Side-chain replacements in a nanobody modelled against a dehydratase medium subunit

A histidine on a strand was the lone aromatic residue in a site otherwise rich in leucine, proline and alanine. The site belonged to the target, a dehydratase medium subunit from Actinomycetes, or possibly one domain of it. All structures and effects described here came from a predictive model and may differ from real binding.

Target sequence: MHDRRADRARRGRPTIVVRYDLDQSDPRLVREIHAGMEEEGVPFRTEPAHGDHSHGDHRGNNDHGGEAAALAYAAAQASALDVGVGVDAHGTVCVHHAKLPPAAPVLTGPASAARVLGHNAARIVVGLPLRPLPAP

Starting nanobody: QVQLQESGGGLVQPGGSLRLSCAASGSIFYLSVMGWYRQVPGKERELVATINIDNQTNFADSARGRFTISRGNAKNTVYLQMNNLKPEDTAVYYCWSFTVLRHIKETWGQGTQVTVSS

Structure prediction before any mutation:
């Protein structure tokens, strides 16, 4: 007989999950994503990961956001709020939802849009209109 | 809520082209990830193509390079341009929408038949 409420309380409150590739070297990128979610008032947690470098049959660095999408999808699946953010080794940022197909993320953008993408991850949770991504 | 109506299906010869249209009505259409699935009798629906809120696209391997997906000027219509059609593309094609706001809703169209045959 297990008390599932006590188990969830021990794991913390429901959060957006952020997963970042350990090979992503700029710590400011993840901080900008956090700032976006903090400004919207939505809780998050962040965890490191290795990106799937073999995804899409490519053995390279530029996967057009595919590696970021895989990280974001895994993050969304782990999120009790169903929203995940992925950051790949190249600084691509992806926002995903647990109910979408893995290949169909909500948004993908460059590192320069990180704060707006953090806002938009939170806005999916609260039901606010999404902000347009800034030009590169 | 988004309501979806497909058009543009039909019979076409191998190597031919069709353009499927999906008209969305009701809700704010531009706040949705949109796409197309297809289903062959006796098999699961499979994803063909998606277009996200920022107009980024993705395709199944079987469609890549032959199909394109786009939104119309008013952003309430999604098109699937299918070129170089093969008999294996014969299926019912469904428009699909996923609204990403907190009141999340998955919506399906009724389907349109595409038949590729001599």
């Amino acid at each position: 007989m297990h008390d599932r409420r006590a188990d969830r309380a021990r794991r913390g409150r429901p959060t957006i999950v952020v997963r970042y590739d350990l090979d992503q070297s700029d710590p400011r990128l993840v901080r900008e994503i956090h700032a976006g979610m903090e400004e919207e008032g939505v809780p998050f947690r962040t965890e490191p990961a290795h990106g799937d470098h073999s995804h899409g049959d490519h053995r390279g660095n530029n996967d057009h956001g595919g590696e970021a999408a895989a990280l974001a999808y895994a993050a969304a699946q782990a999120s009790a709020l169903d929203v995940g953010v992925g950051v790949d080794a190249h600084g691509t940022v992806c926002v995903h939802h647990a109910k979408l197909p893995p290949a169909a993320p909500v948004l993908t953008g460059p590192a320069s849009a990180a704060r707006v993408l953090g806002h938009n991850a939170a806005r999916i949770v609260v039901g606010l209109p999404l902000r347009p991504l800034p030009a590169p | 809520q988004v309501q979806l109506q497909e058009s543009g299906g039909g019979l076409v010869q191998p190597g031919g082209s069709l353009r499927l249209s999906c008209a969305a009505s009701g809700s704010i259409f531009y706040l949705s990830v949109m796409g197309w699935y297809r289903q062959v009798p006796g098999k699961e629906r499979e994803l063909v193509a998606t277009i996200n809120i920022d107009n980024q696209t993705n395709f199944a391997d079987s469609a890549r390079g032959r199909f394109t997906i786009s939104r119309g000027n008013a952003k309430n219509t999604v098109y699937l341009q299918m070129n170089n059609l093969k008999p294996e593309d014969t299926a019912v094609y469904y428009c699909w929408s996923f609204t990403v706001l907190r009141h999340i809703k998955e919506t399906w169209g009724q389907g349109t038949q595409v038949t590729v045959s001599s």

Nanobody residues were numbered sequentially along the chain. Each step altered the incumbent, the best design up to that point, and was compared with it.

Step 1 made the CDR3 replacement L101->Y, where leucine had rested against target G127. The prediction was that binding went up. Tyrosine lay against target L128 and P129, probably because its broad ring could cover more of this nonpolar loop. This design became the incumbent.

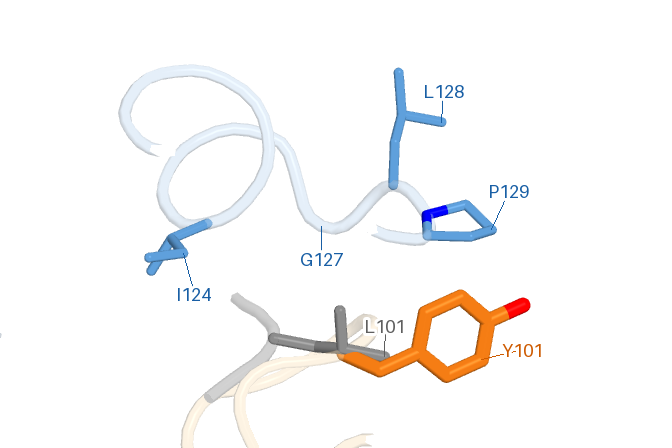
L101->Y near target G127, L128 and P129, with the old side chain in gray, the new one in orange and target residues in blue. These views use one predicted model apiece and draw its polar contacts as dashes; the text counts only contacts that most of the models share.

Step 2 combined L31->Q in CDR1 with D54->N and N58->Y in CDR2. L31 had only grazed target L130, as had D54 target L107, T108 and L133, and N58 target A103. Introduced together, they gave a greatly improved predicted affinity. Q31 met target P129 and L130 and hydrogen-bonded to the L130 backbone, N54 settled against target L107 and L133, and Y58 covered target A103. Binder V100 also reached target L130. The new bond, the removal of a charge beside leucines and the added ring could each have helped. All three were carried forward.

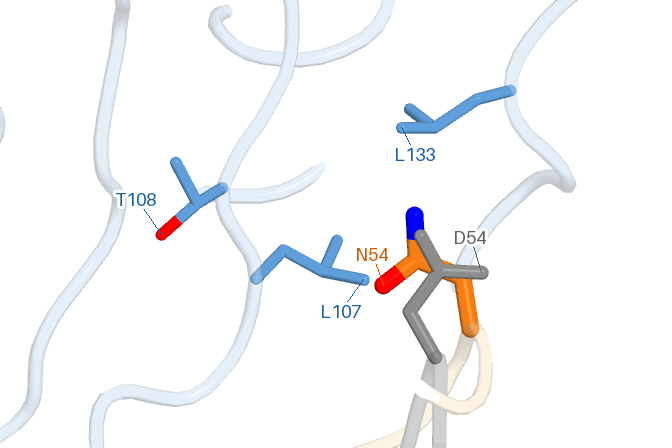
D54->N beside target L107, T108 and L133.

Step 3 introduced V33->P in CDR1 with V100->P and R102->I in CDR3. V33 had contacted target L100, V100 had touched target V106, I124 and L130, and R102 had brushed target G127. Incorporating them was expected to reduce affinity. The pose shifted: P33 kept its partner, but P100 lost target V106, I102 found no steady contact, and binder Q31 left the target. The prolines may have constrained the loops unfavorably. The set was discarded.

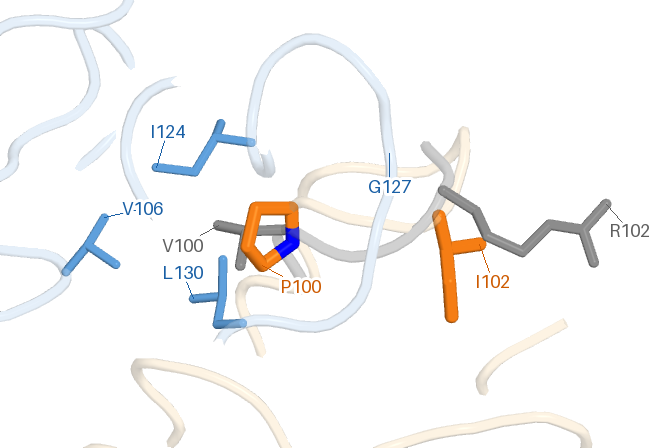
V100->P and R102->I with target V106, I124, G127 and L130.

Step 4 tested N52->F in CDR2, where asparagine had touched target V106 and hydrogen-bonded to its backbone. The replacement made predicted binding weaker. Phenylalanine lay against target A104 and P105 instead, and binder L47 lost target P101. A ring cannot supply that hydrogen bond, and its nonpolar contacts apparently did not compensate. N52 stayed.

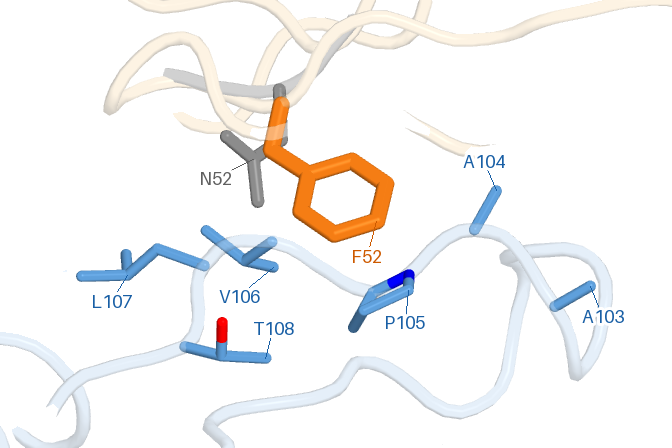
N52->F alongside target A104, P105 and V106.

Step 5 joined T50->R in CDR2 with N52->F and R102->Q. T50 had contacted target A104, N52 had bonded to target V106, and R102 had lain lightly against target G127. The computed verdict was that binding fell steeply. The model could not place the nanobody reliably, so no new contacts could be read. Arginine and phenylalanine may have been too bulky as neighbors, but this was conjecture. None was kept.

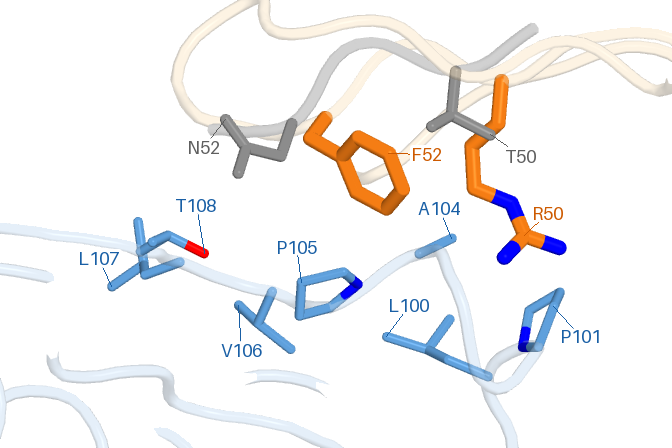
N52->F and T50->R near target A104, P105 and V106.

Step 6 made I53->F, Y58->L and V100->N. I53, in CDR2, had lain against target V106 and L107, Y58 against target A103, and V100 against target V106, I124 and L130. Together they compromised predicted affinity. F53 touched target L107, L130 and R131, L58 retained A103, and N100 hydrogen-bonded to the backbone of target R123 and L128. However, binder positions 52, 53 and 100 all lost their packing with target V106, which may have outweighed the new bonds. The incumbent stood.

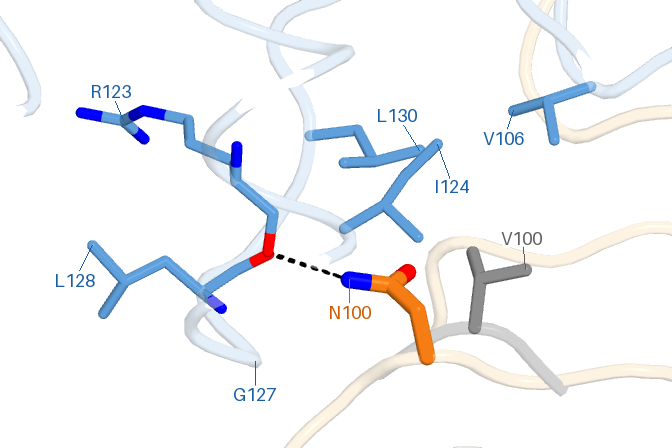
V100->N among target V106, R123, I124, L128 and L130.

Step 7 tried V33->L alone, valine having contacted target L100. Incorporating it was predicted to leave affinity about the same. Leucine kept that contact and reached target V106, while binder V100 lost target I124, so gain and loss may have cancelled. V33 was retained.

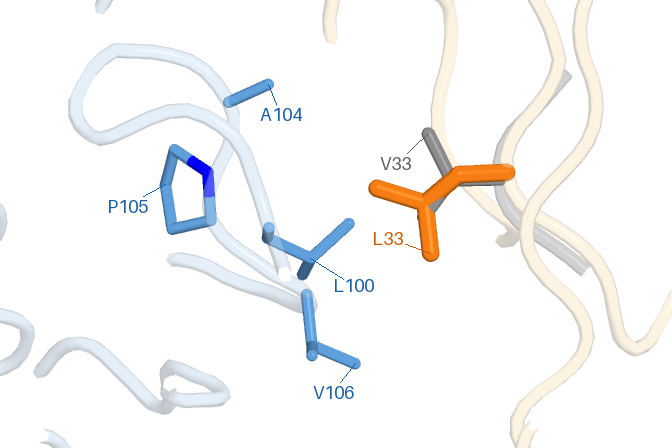
V33->L beside target L100 and V106.

Step 8 made W96->F in CDR3, where tryptophan had covered target L100 and P101. This made modelled binding weaker. Phenylalanine held no steady contact, suggesting that the larger indole was needed to reach this loop. W96 stayed.

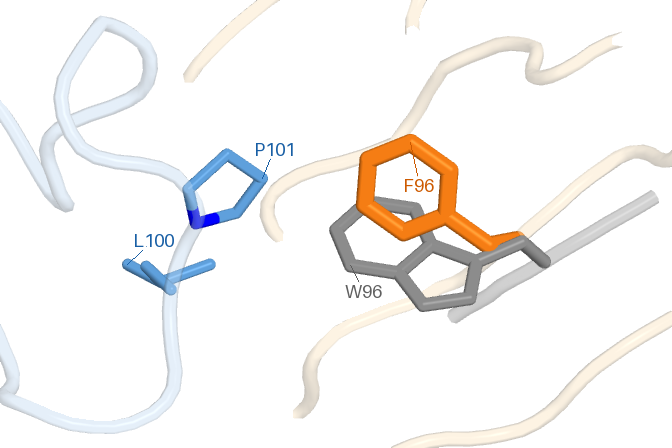
W96->F with target L100 and P101.

Step 9 tested V33->A, again at the valine touching target L100. The prediction was that binding dropped sharply. Alanine made no lasting contact, and binder V100 lost target V106. Since leucine had been tolerated, a methyl group was probably too small to fill this nonpolar space. The replacement was rejected.

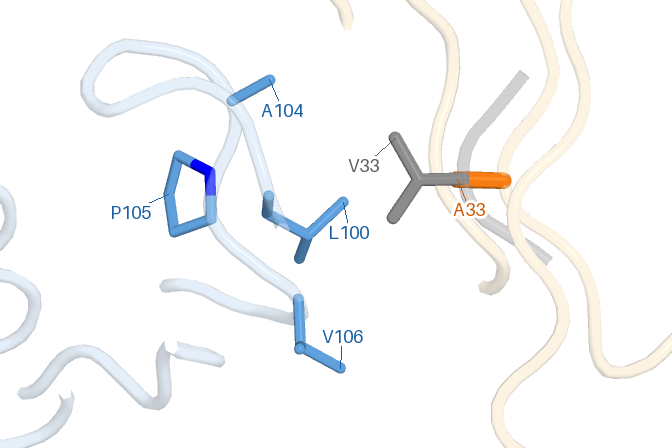
V33->A near target L100 and V106.

Step 10 combined F98->I, V100->I and I104->V in CDR3. F98 had spanned target H97, K99 and L100, V100 had met target V106, I124 and L130, and I104 had touched target H97. Introduced into the binder, they lowered predicted affinity. I98 kept only target L100, I100 exchanged target L130 for L100, and V104 moved to target K99. Neither shortened side chain reached the histidine, a plausible cost, and binder Q31 lost its hydrogen bond, although others formed elsewhere. The set was dropped.

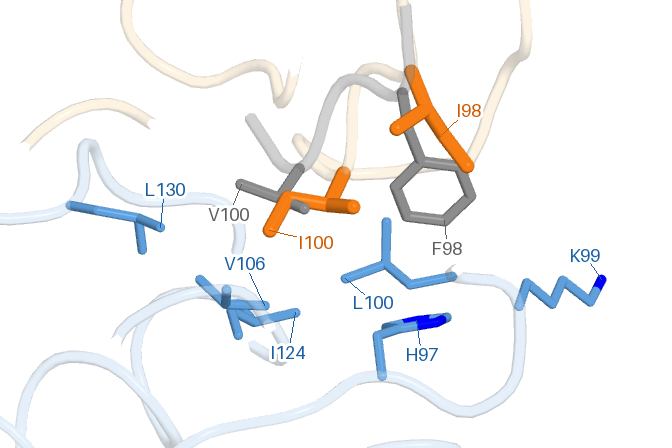
V100->I and F98->I with target H97, K99, L100, V106 and I124.

Step 11 introduced I53->S, Y101->N and I104->R. I53 had contacted target V106 and L107, Y101 target L128 and P129, and I104 target H97. Incorporating them reduced computed affinity. S53 only skimmed target L107, N101 touched target G127 and bonded to the L128 backbone, and R104 had no stable partner. Binder Q31 also left target L130. The polar side chains probably surrendered too much nonpolar contact, and none was adopted.

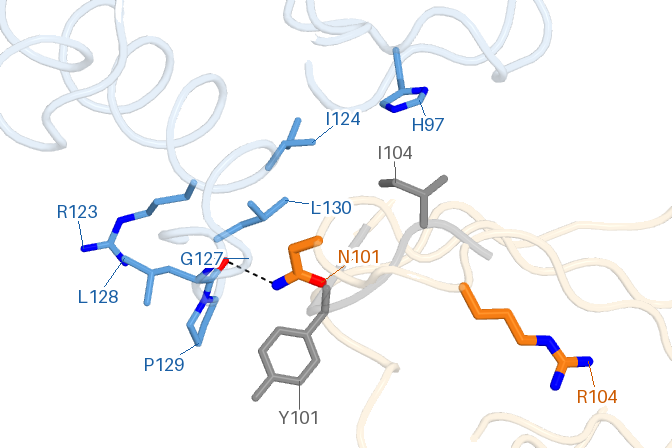
Y101->N and I104->R near target H97, G127, L128 and P129.

Step 12 tested Y58->H, where tyrosine had covered target A103. The replacement made predicted binding essentially no different. Histidine kept the contact, perhaps because it too offers a flat ring, while binder Q31 lost target P129. Y58 remained.

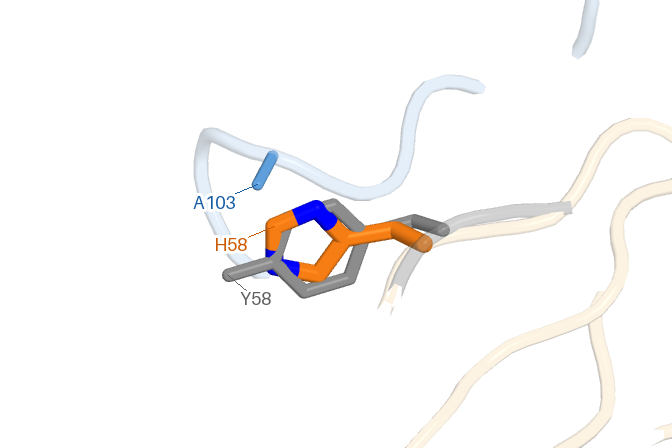
Y58->H beside target A103.

Step 13 combined V33->T, I53->Y and Y58->F. V33 had touched target L100, I53 target V106 and L107, and Y58 target A103. The model's call was that binding went down. T33 merely grazed target P105, and F58 moved onto that proline. Y53 contacted target L107 and L130 and hydrogen-bonded to N120 and the R131 backbone. As in step 6, packing with target V106 was lost, which, with the loss of L100 at position 33, may explain the decline. The incumbent was unchanged.

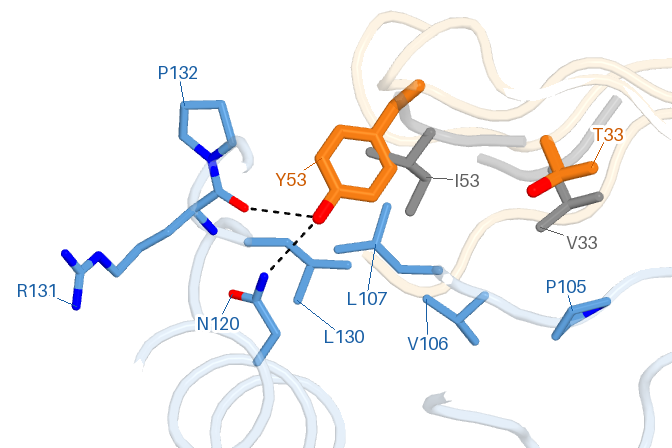
I53->Y and V33->T with target P105, V106, L107, N120 and R131.

Step 14 examined Y58->L alone, at the tyrosine over target A103. Introduced singly, it gave a poorer predicted affinity. Leucine still touched the alanine, though binder L47 lost target P101. The contacts explained little, but the contrast with histidine suggested a preference for a flat ring. Y58 was kept.

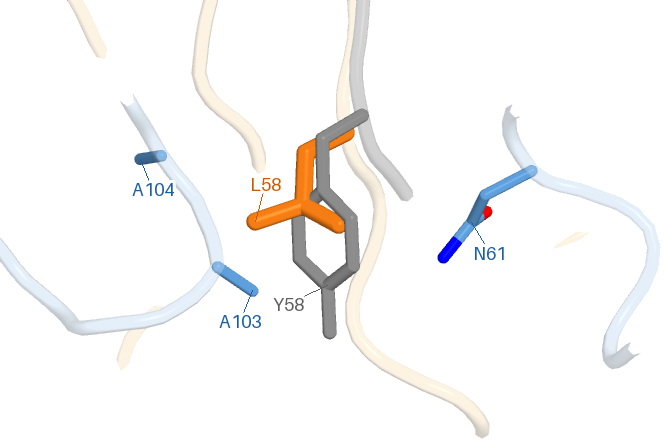
Y58->L near target N61, A103 and A104.

Step 15 made Q56->Y in CDR2, where glutamine had touched target T108 and hydrogen-bonded to its backbone. Incorporating it was predicted to boost affinity. Tyrosine gave up that bond but lay against target T108 and P136. Binder N52 gained a hydrogen bond to target T108 and binder N54 one to the P134 backbone, while Q31 lost target P129. Aromatic rings sit well against proline, and this one may have steadied the target's C-terminal tail. This design became the incumbent.

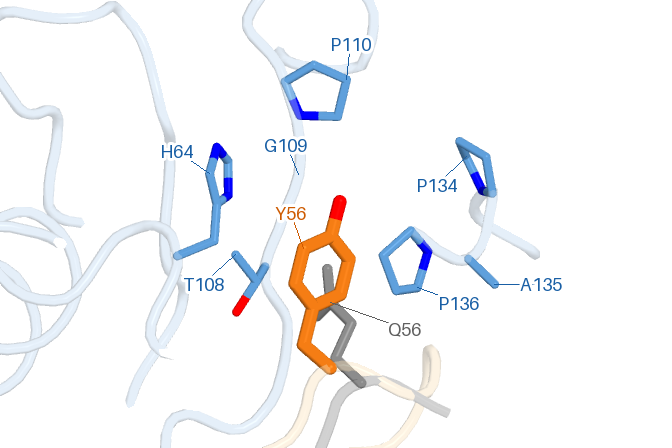
Q56->Y with target T108, P134 and P136.

Step 16 made I53->T, F98->Y and R102->M. I53 had contacted target V106, L107 and L130, and F98 target H97, K99 and L100. The backbones of I53 and R102 had hydrogen-bonded to those of target V106 and G127, respectively. The replacements made predicted binding weaker. T53 kept its backbone bond and target L130 and added a bond to V106, but no longer packed with V106 or L107. Y98 lost target H97, and M102 only brushed target G127. Any of these losses could have contributed, and the set was discarded.

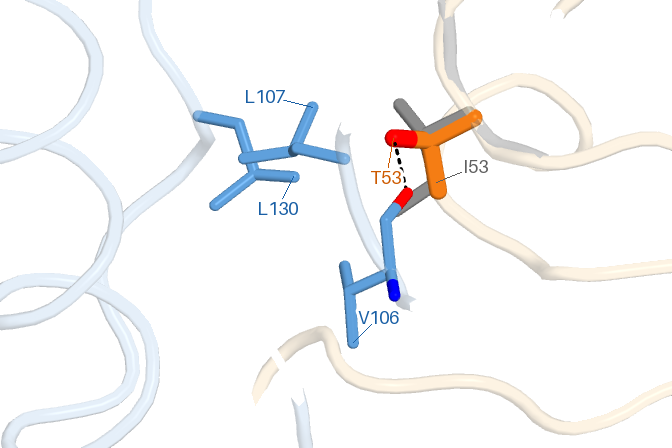
I53->T beside target V106, L107 and L130.

The best design overall was that of step 15, carrying L31->Q, D54->N, Q56->Y, N58->Y and L101->Y. Its interface was modelled with confidence, and its predicted binding was far stronger than at the start.

Final nanobody: QVQLQESGGGLVQPGGSLRLSCAASGSIFYQSVMGWYRQVPGKERELVATININNYTYFADSARGRFTISRGNAKNTVYLQMNNLKPEDTAVYYCWSFTVYRHIKETWGQGTQVTVSS

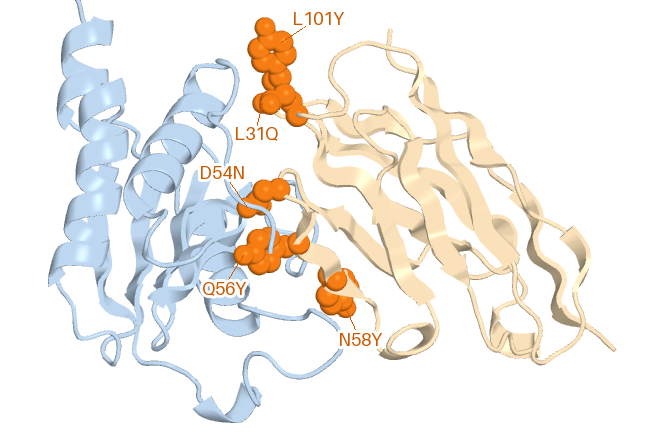
The final complex, with the target in pale blue, the binder in pale orange and side chains differing from the start as orange spheres.

The predictions favored a binder that covered this target's leucines and prolines while hydrogen-bonding to its exposed backbone. Single replacements supported tryptophan at binder position 96 and valine or leucine at 33, both against target L100, along with tyrosines at 56 and 101 beside target P136 and P129. They also favored asparagine at 52 along the target's V106–T108 strand, and tyrosine or histidine at 58 over target A103. Evidence from combined replacements, which was less certain, favored the amides Q31 and N54 for backbone bonds, aliphatic I53 and V100 around target V106, and F98 and I104 against target H97. The predictions argued against shrinking positions 33 or 96, phenylalanine at 52 and leucine at 58. More tentatively, they disfavored prolines at 33 and 100, arginine at 50, and gaining hydrogen bonds at the expense of nonpolar contact with target V106.